# Design review: a minibinder against a Chromobacteriaceae tautomerase family protein

The target was a tautomerase family protein from Chromobacteriaceae, and the sequence used may represent one domain of it. Its site combined two helical stretches, their adjoining loops and the C-terminal tail.

Target sequence: MPYARISLRKGKPPQYLRALADGIHQAMVECIAVPPKDRFQVIHQHEAEEMIIDPDYGGGPRSDDFVLVTLHLGRPRTKEAKAALYARMAERLSASPGLAPADLMVMLIDGEMDNWSFSHGRQASQLPPEALRP

Starting binder, 65 residues: GKEEVRKAIAYLRKNRREFVKNGKSYEALDMASELRAAAMKLKSKELEAMVLQLFQEFNEVIAEQ

Folding the sequences together gives this model.
């Protein structure tokens, strides 16, 4: 069960936002076995003063097109799978919508199903298997 | 190498129902995810596609439970 928060500057057209979301989701499907229909993404668009970003730390140069992707997972993944995921996201997003790899930052947070409630105030770890079927 | 990755994919594919039946689907999917990472390092789009298909096949078996 993944949740992706996608944070960027305001001003991109809807098709750009869709391409970001699609590329991120498809990379997760390809690299960490996320079922294709298992998708929760929220796009947060910010005014210029709401994003204060170092242009060079950990590899630059960054531009005003900078995108932060925060991924919350319902279970841990391996170090190698995460590395492949970051690389695949950069590859997909540079192809569509054309995001420079230097402008993509990814933070991945391994979680547990105890930390989720999908609906109805029910704890996700207590759901029957058929409720979680892909 | 590529042949080792191909053999590991075949093993997971052949045994996917057993992994799911025994409650080991996450272990198997983690193994497959590592094979995807290895295929990427080997720059093999063929092996990457094979792992994607393997994920789909596992998800199908899981959905049958």
């Amino acid at each position: 069960m993944p949740y992706a928060r996608i944070s960027l500057r305001k001003g991109k057209p809807p098709q750009y936002l869709r391409a970001l979301a699609d590329g991120i989701h498809q990379a997760m499907v390809e690299c960490i076995a996320v079922p294709p229909k298992d998708r929760f993404q929220v796009i947060h668009q910010h005014e210029a003063e709401e994003m204060i970003i170092d242009p060079d730390y950990g590899g630059g140069p960054r531009s005003d097109d900078f995108v932060l992707v925060t991924l919350h997972l319902g279970r841990p993944r391996t170090k190698e799978a995460k590395a492949a995921l970051y690389a695949r996201m950069a590859e997909r997003l540079s192809a569509s919508p054309g995001l420079a790899p230097a402008d993509l930052m990814v933070m991945l947070i391994d979680g547990e199903m105890d930390n989720w409630s999908f609906s109805h105030g029910r704890q996700a770890s207590q759901l029957p298997p058929e409720a979680l079927r892909p | 190498g590529k042949e080792e990755v191909r053999k590991a994919i075949a093993y997971l594919r052949k045994n996917r129902r057993e992994f799911v039946k025994n409650g080991k689907s996450y272990e198997a999917l983690d193994m497959a995810s590592e094979l995807r990472a290895a295929a990427m390092k080997l720059k093999s789009k063929e092996l990457e596609a094979m792992v994607l298909q393997l994920f789909q096949e596992f998800n199908e078996v899981i959905a049958e439970q």

On the target, one helix ended in Val29, Glu30 and Cys31 and led into a largely nonpolar loop from Ile32 to Pro36. A more polar loop carrying Arg75, Arg77 and Thr78 led into another helix, where Ala81, Ala84 and Ala87 lay among the charged Glu80, Arg88 and Glu91. The tail supplied Arg133 and Pro134. The binder met this surface mainly with its second and third helices.

Each candidate was made from the best design so far, called the template. All structures and binding outcomes described here were computed, and none was measured.

## F55V

The F55V edit, in helix 3, was predicted to weaken binding. The binder's Phe55 had rested against target Glu30, Cys31 and Ala33, whereas the valine candidate could not be placed reliably. A short side chain probably could not span the distance that the aromatic ring had covered. The starting design remained the template.

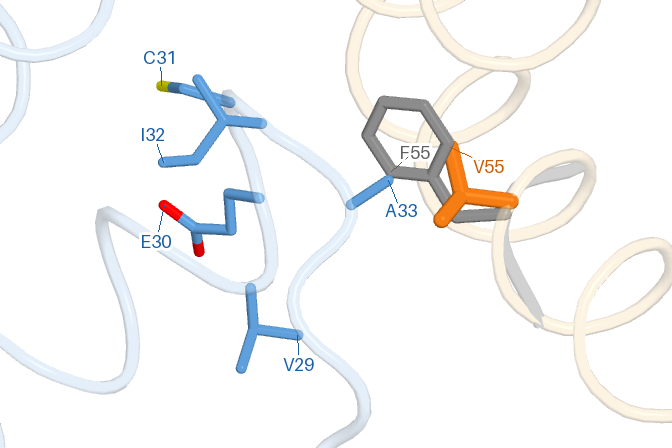
F55V is overlaid on the template's pose, with the old side chain in gray, the new one in orange and target residues Val29 to Ala33 in blue. The close-ups each come from a single predicted structure, whose polar contacts are dashed; the text follows the consensus of the predictions, so the two can differ.

## E34H

In helix 2, E34H was predicted to be strongly deleterious. The binder's Glu34 had touched target Thr78 while lying near the like charge of Glu80. Histidine would be expected to ease that repulsion, yet no dependable binding mode emerged. The glutamate's fit against Thr78 may have outweighed its electrostatic cost.

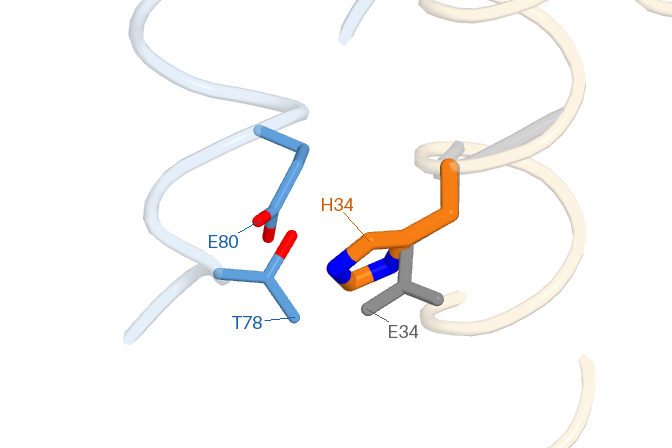
E34H is superimposed on the template's pose beside target Thr78 and Glu80.

## A37G

A37G was predicted to weaken binding greatly. The methyl group of Ala37, in binder helix 2, had sat against target Glu80, and without it the binder's placement became uncertain. Glycine both removes that contact and tends to destabilize helices, so either effect could have contributed.

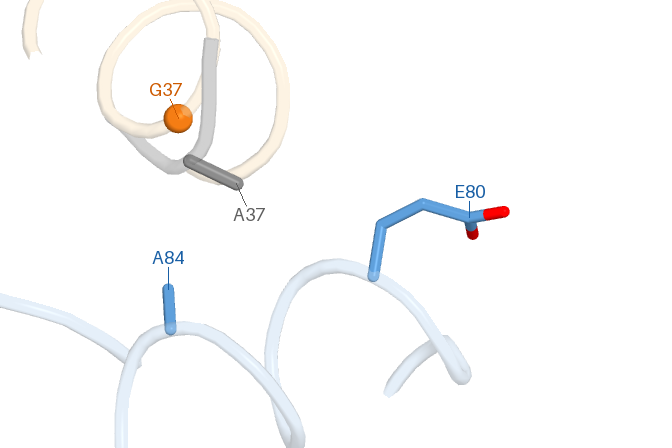
A37G is shown with target Glu80 and Ala84.

## M31K

The M31K edit was predicted to strengthen binding, and this candidate became the template. Neither methionine nor lysine at this helix 2 position kept a consistent contact with the target, so the contacts did not explain the gain. An indirect effect on the binder's helix or surface charge was possible.

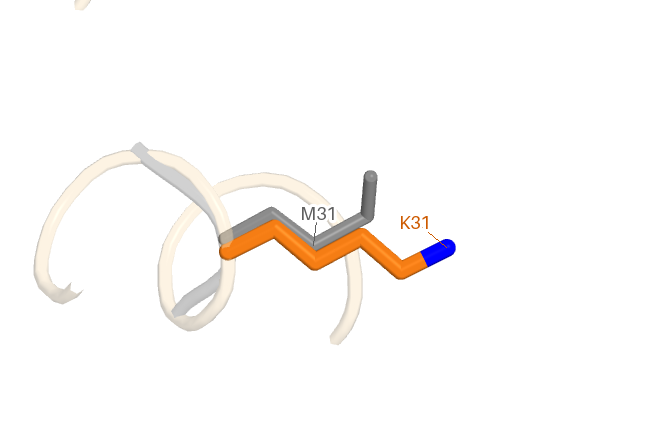
M31K is shown with no target residue near enough to be drawn.

## R36L

On the new template, R36L was predicted to be highly deleterious. Arg36, in binder helix 2, had hydrogen-bonded to the backbone of target Glu30 and leaned on Cys31, although it also lay near the positive Arg88. Leucine left the complex without a well-defined arrangement. Its shorter, branched side chain may have fitted poorly where the slender arginine chain had passed.

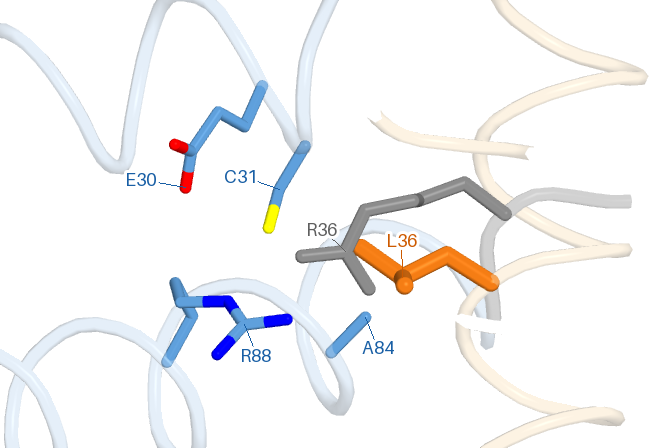
R36L appears among target Glu30, Cys31, Ala84 and Arg88.

## L52F

L52F, in helix 3, was predicted to weaken binding and was not kept. The binder's Leu52 had only grazed target Val29 and Glu30 in this template, and phenylalanine made fuller contact with both. Elsewhere, however, binder Met40 lost its contact with target Ala87. The larger ring may have gained local packing by shifting the binder against the other target helix.

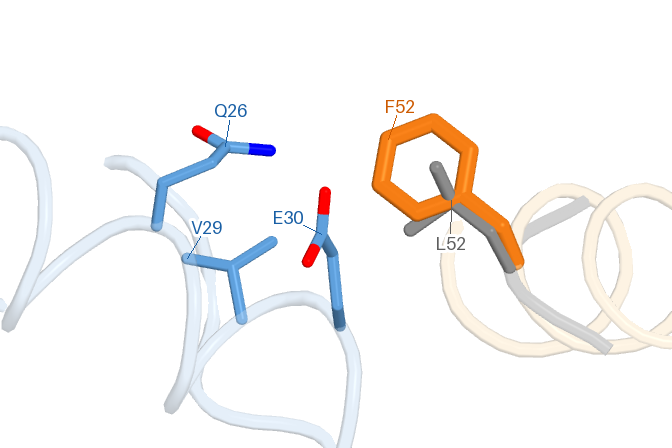
L52F is drawn alongside target Gln26, Val29 and Glu30.

## S33N

S33N was predicted to weaken binding severely. Ser33, in binder helix 2, had lightly brushed target Cys31, Ile32, Ala33 and Ala81, where the two sides of the site met. The asparagine candidate had no trustworthy placement, which suggested that this junction left little room for a larger polar group.

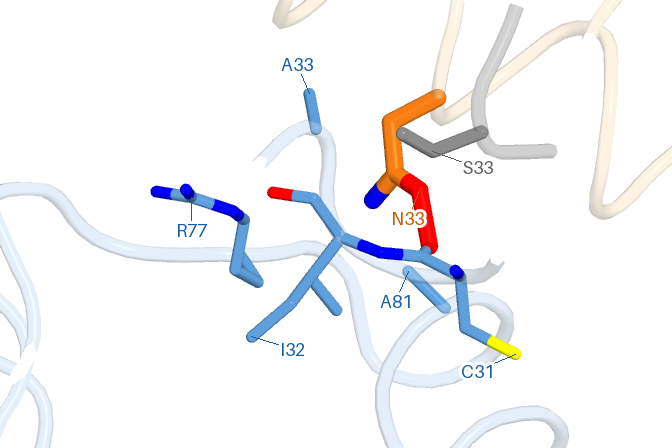
S33N is shown with target Cys31, Ile32, Ala33, Arg77 and Ala81.

## A37N

The A37N edit was predicted to be strongly deleterious. The binder's Ala37 had lain against target Glu80, and with asparagine the binding mode was unresolved. Taken with the glycine result, this suggested a preference for a small side chain that supports a helix. Asparagine is both bulkier than alanine and a poorer helix former.

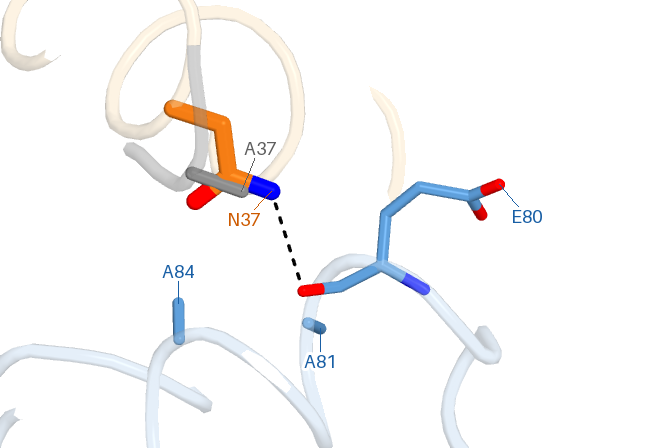
A37N is pictured next to target Glu80, Ala81 and Ala84.

## E34H with Lys31 present

Repeated on the template carrying Lys31, E34H was again predicted to weaken binding greatly. The binder's Glu34 had still adjoined target Thr78 near Glu80, and histidine again left the docking uncertain. The M31K edit had not made this substitution tolerable.

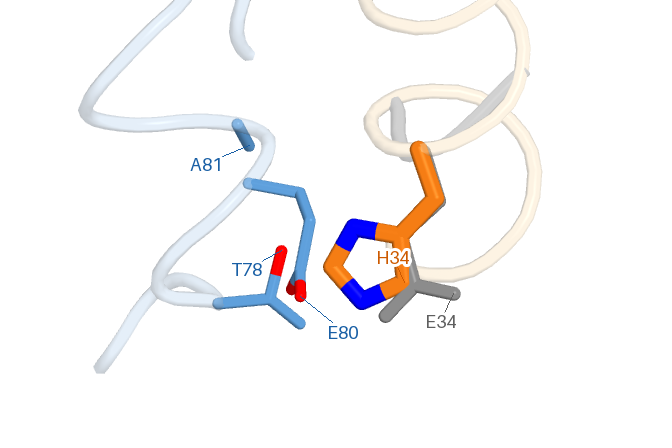
E34H is overlaid on the template's pose near target Thr78, Glu80 and Ala81.

## E34L

E34L was predicted to be highly deleterious. Leucine offered nonpolar surface to target Thr78 and carried no charge to oppose Glu80, but the candidate found no reliable position. Hydrophobic bulk apparently could not replace the binder's glutamate at this polar part of the site.

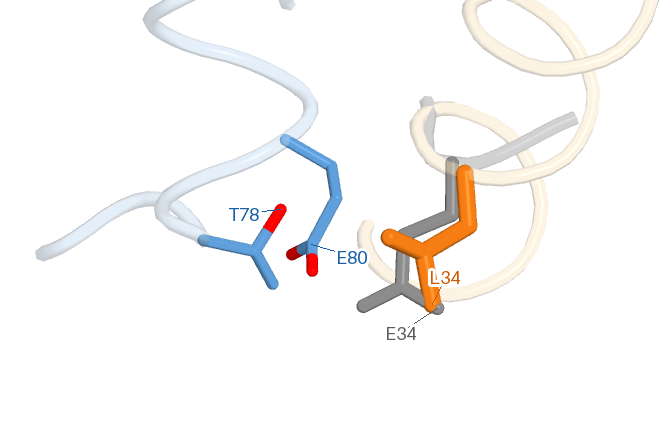
E34L is shown beside target Thr78 and Glu80.

## E34A

Trimming the same side chain with E34A was predicted to weaken binding sharply. Where the binder's Glu34 had reached target Thr78, alanine gave no credible complex. Because a small, helix-friendly residue also fared badly, crowding alone was an unlikely explanation for the series. The carboxylate itself probably mattered, perhaps as a partner for the threonine hydroxyl.

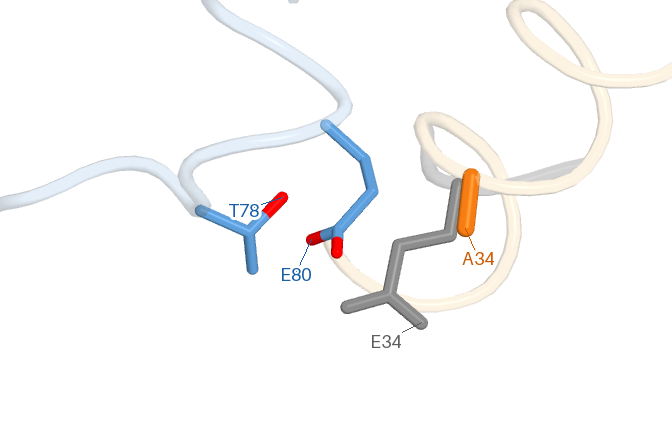
E34A appears with target Thr78 and Glu80.

## F55L

The F55L edit was predicted to be deleterious. The binder's Phe55 had covered target Glu30, Cys31 and Ala33, while leucine reached only Ala33. Binder Arg36 also lost its hydrogen bond to the target Glu30 backbone. As with valine, a smaller aliphatic group seemed unable to fill the ring's space, and the template kept phenylalanine.

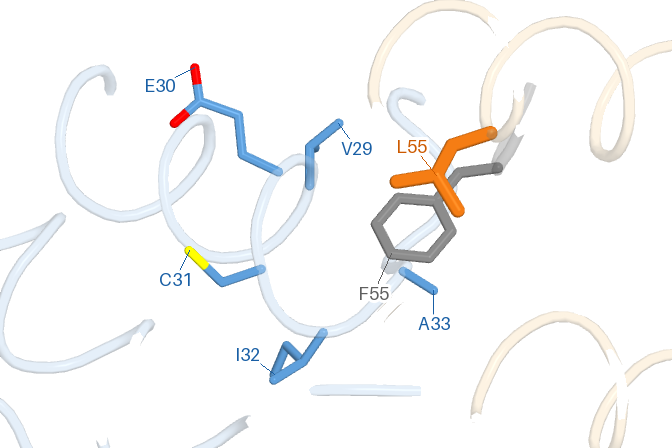
F55L is drawn against target residues Val29 to Ala33.

## Q65Y

At the binder's C-terminus, Q65Y was predicted to be neutral and was not carried forward. Both residues formed a backbone hydrogen bond to target Arg133, an interaction that need not depend on the binder's side chain. Binder Asp30 gained a contact with target Thr78, with no evident overall benefit.

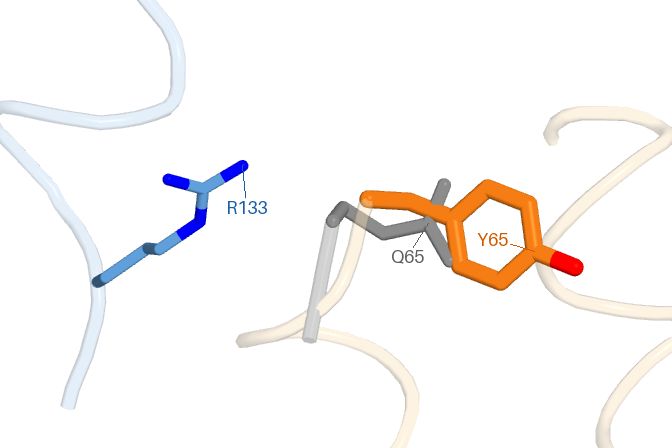
Q65Y is shown near target Arg133.

## R36M

R36M was predicted to strengthen binding greatly, and it joined M31K in the template. The binder's Arg36 had hydrogen-bonded to the target Glu30 backbone and touched Cys31, at the price of lying near Arg88. Methionine gave up those interactions and settled against Glu30. Elsewhere, binder Glu48 gained a salt bridge with target Arg88, while binder Met40 lost contact with target Ala87.

Exchanging a repulsion for an attraction at Arg88 plausibly helped. Charge removal could not have been the whole explanation, because leucine had also removed the charge. Methionine probably suited the position by being neutral while remaining unbranched and flexible.

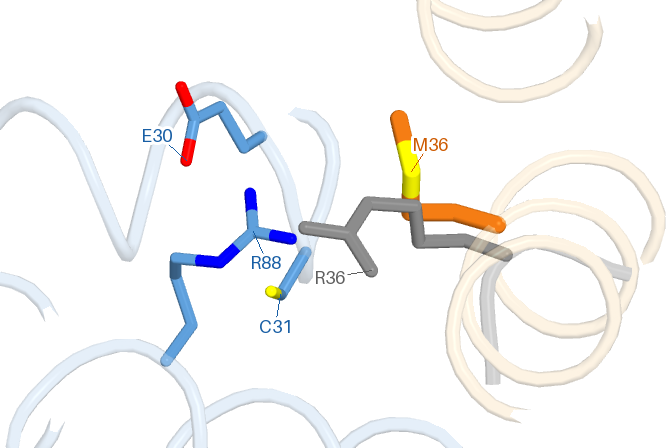
R36M is pictured with target Glu30, Cys31 and Arg88.

## N59W

In helix 3, N59W was predicted to be beneficial and was adopted into the template. The binder's Asn59 had touched only target Pro134 in the preceding design. Tryptophan kept that contact and extended across target Ala33, Val34 and Pro35, while binder Met36 gained contact with target Cys31. Aromatic rings sit well against proline, so the broad indole likely suited this nonpolar patch between loop and tail.

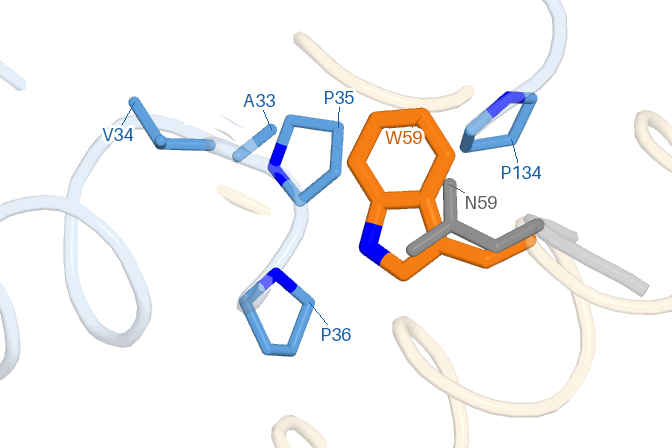
N59W is shown with target Ala33, Val34, Pro35, Pro36 and Pro134.

## M36I

The M36I edit was predicted to weaken binding greatly. The binder's Met36 had contacted target Glu30 and Cys31, but isoleucine retained only Cys31. Binder Glu34 also lost both its hydrogen bond and its packing with target Thr78. Branching close to the backbone may have changed how helix 2 was seated, consistent with the poor result for the branched leucine. Methionine stayed in the template.

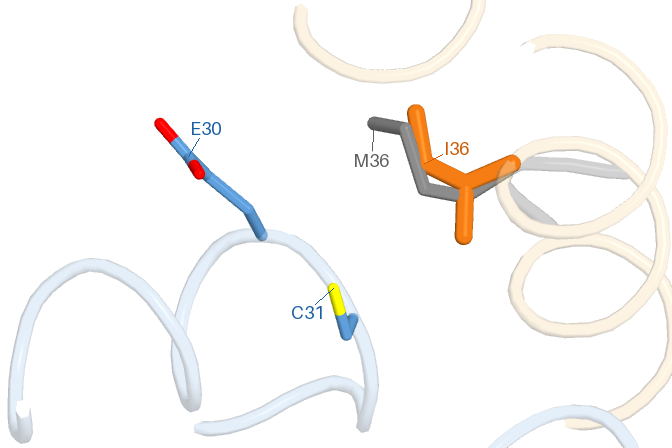
M36I appears beside target Glu30 and Cys31.

## Q65I

Q65I was predicted to be neutral, leaving the template unchanged. The binder's terminal Gln65 had made only glancing contact with target Arg133 in this template, and isoleucine formed a backbone hydrogen bond to it. As with tyrosine, side-chain identity seemed to matter little at the chain end.

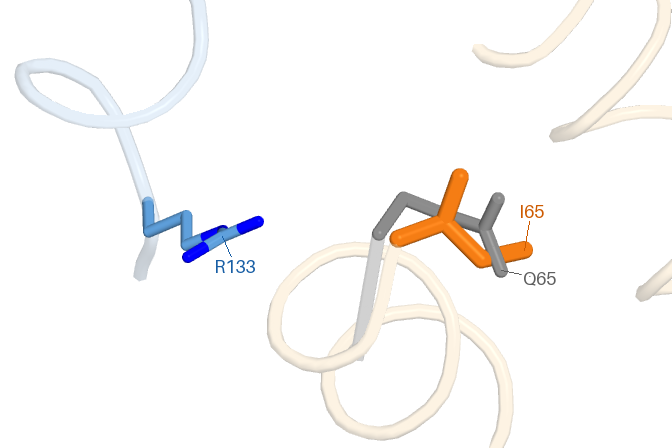
Q65I is drawn with target Arg133.

## The design carrying M31K, R36M and N59W

The best design overall combined M31K, R36M and N59W. It was predicted to bind far more strongly than the starting design, and its interface was modelled with confidence.

Final sequence: GKEEVRKAIAYLRKNRREFVKNGKSYEALDKASELMAAAMKLKSKELEAMVLQLFQEFWEVIAEQ

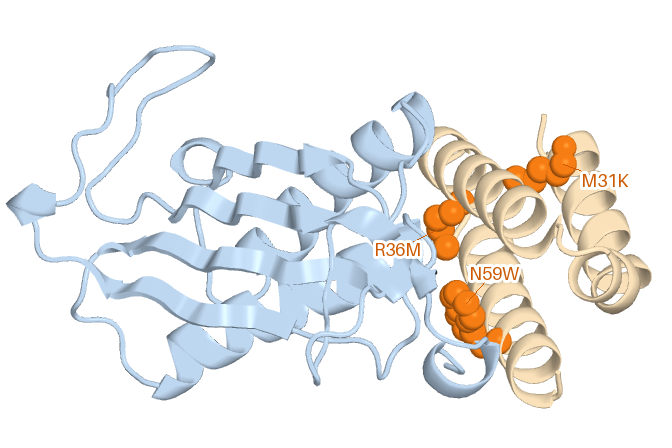
The whole final complex is shown with the target in pale blue, the binder in pale orange and the side chains changed by M31K, R36M and N59W as orange spheres.

## What the predictions favored

Along binder helix 2, the predictions favored a small serine at position 33, alanine at 37 against target Glu80, and glutamate at 34, which hydrogen-bonded to target Thr78 in the final model despite the nearby like charge. Position 36 did best with neutral, unbranched methionine against target Glu30 and Cys31, accompanied by a salt bridge from binder Glu48 to target Arg88. Lysine was preferred to methionine at 31 without any steady contact. Binder Tyr26 and Asp30 engaged target Arg75 in both the starting and final models, but their importance went untested.

Along helix 3, the predictions favored large aromatic side chains facing the target's nonpolar loop: phenylalanine at 55 by target Ala33, and tryptophan at 59 reaching from that loop to target Pro134. Binder position 65 tolerated the replacements tried but gained nothing from them.

The predictions argued against shrinking the binder's Phe55, enlarging Ser33 or Leu52, putting glycine or asparagine at 37, placing a branched aliphatic residue at 36, and replacing Glu34 merely because it lay near another acid.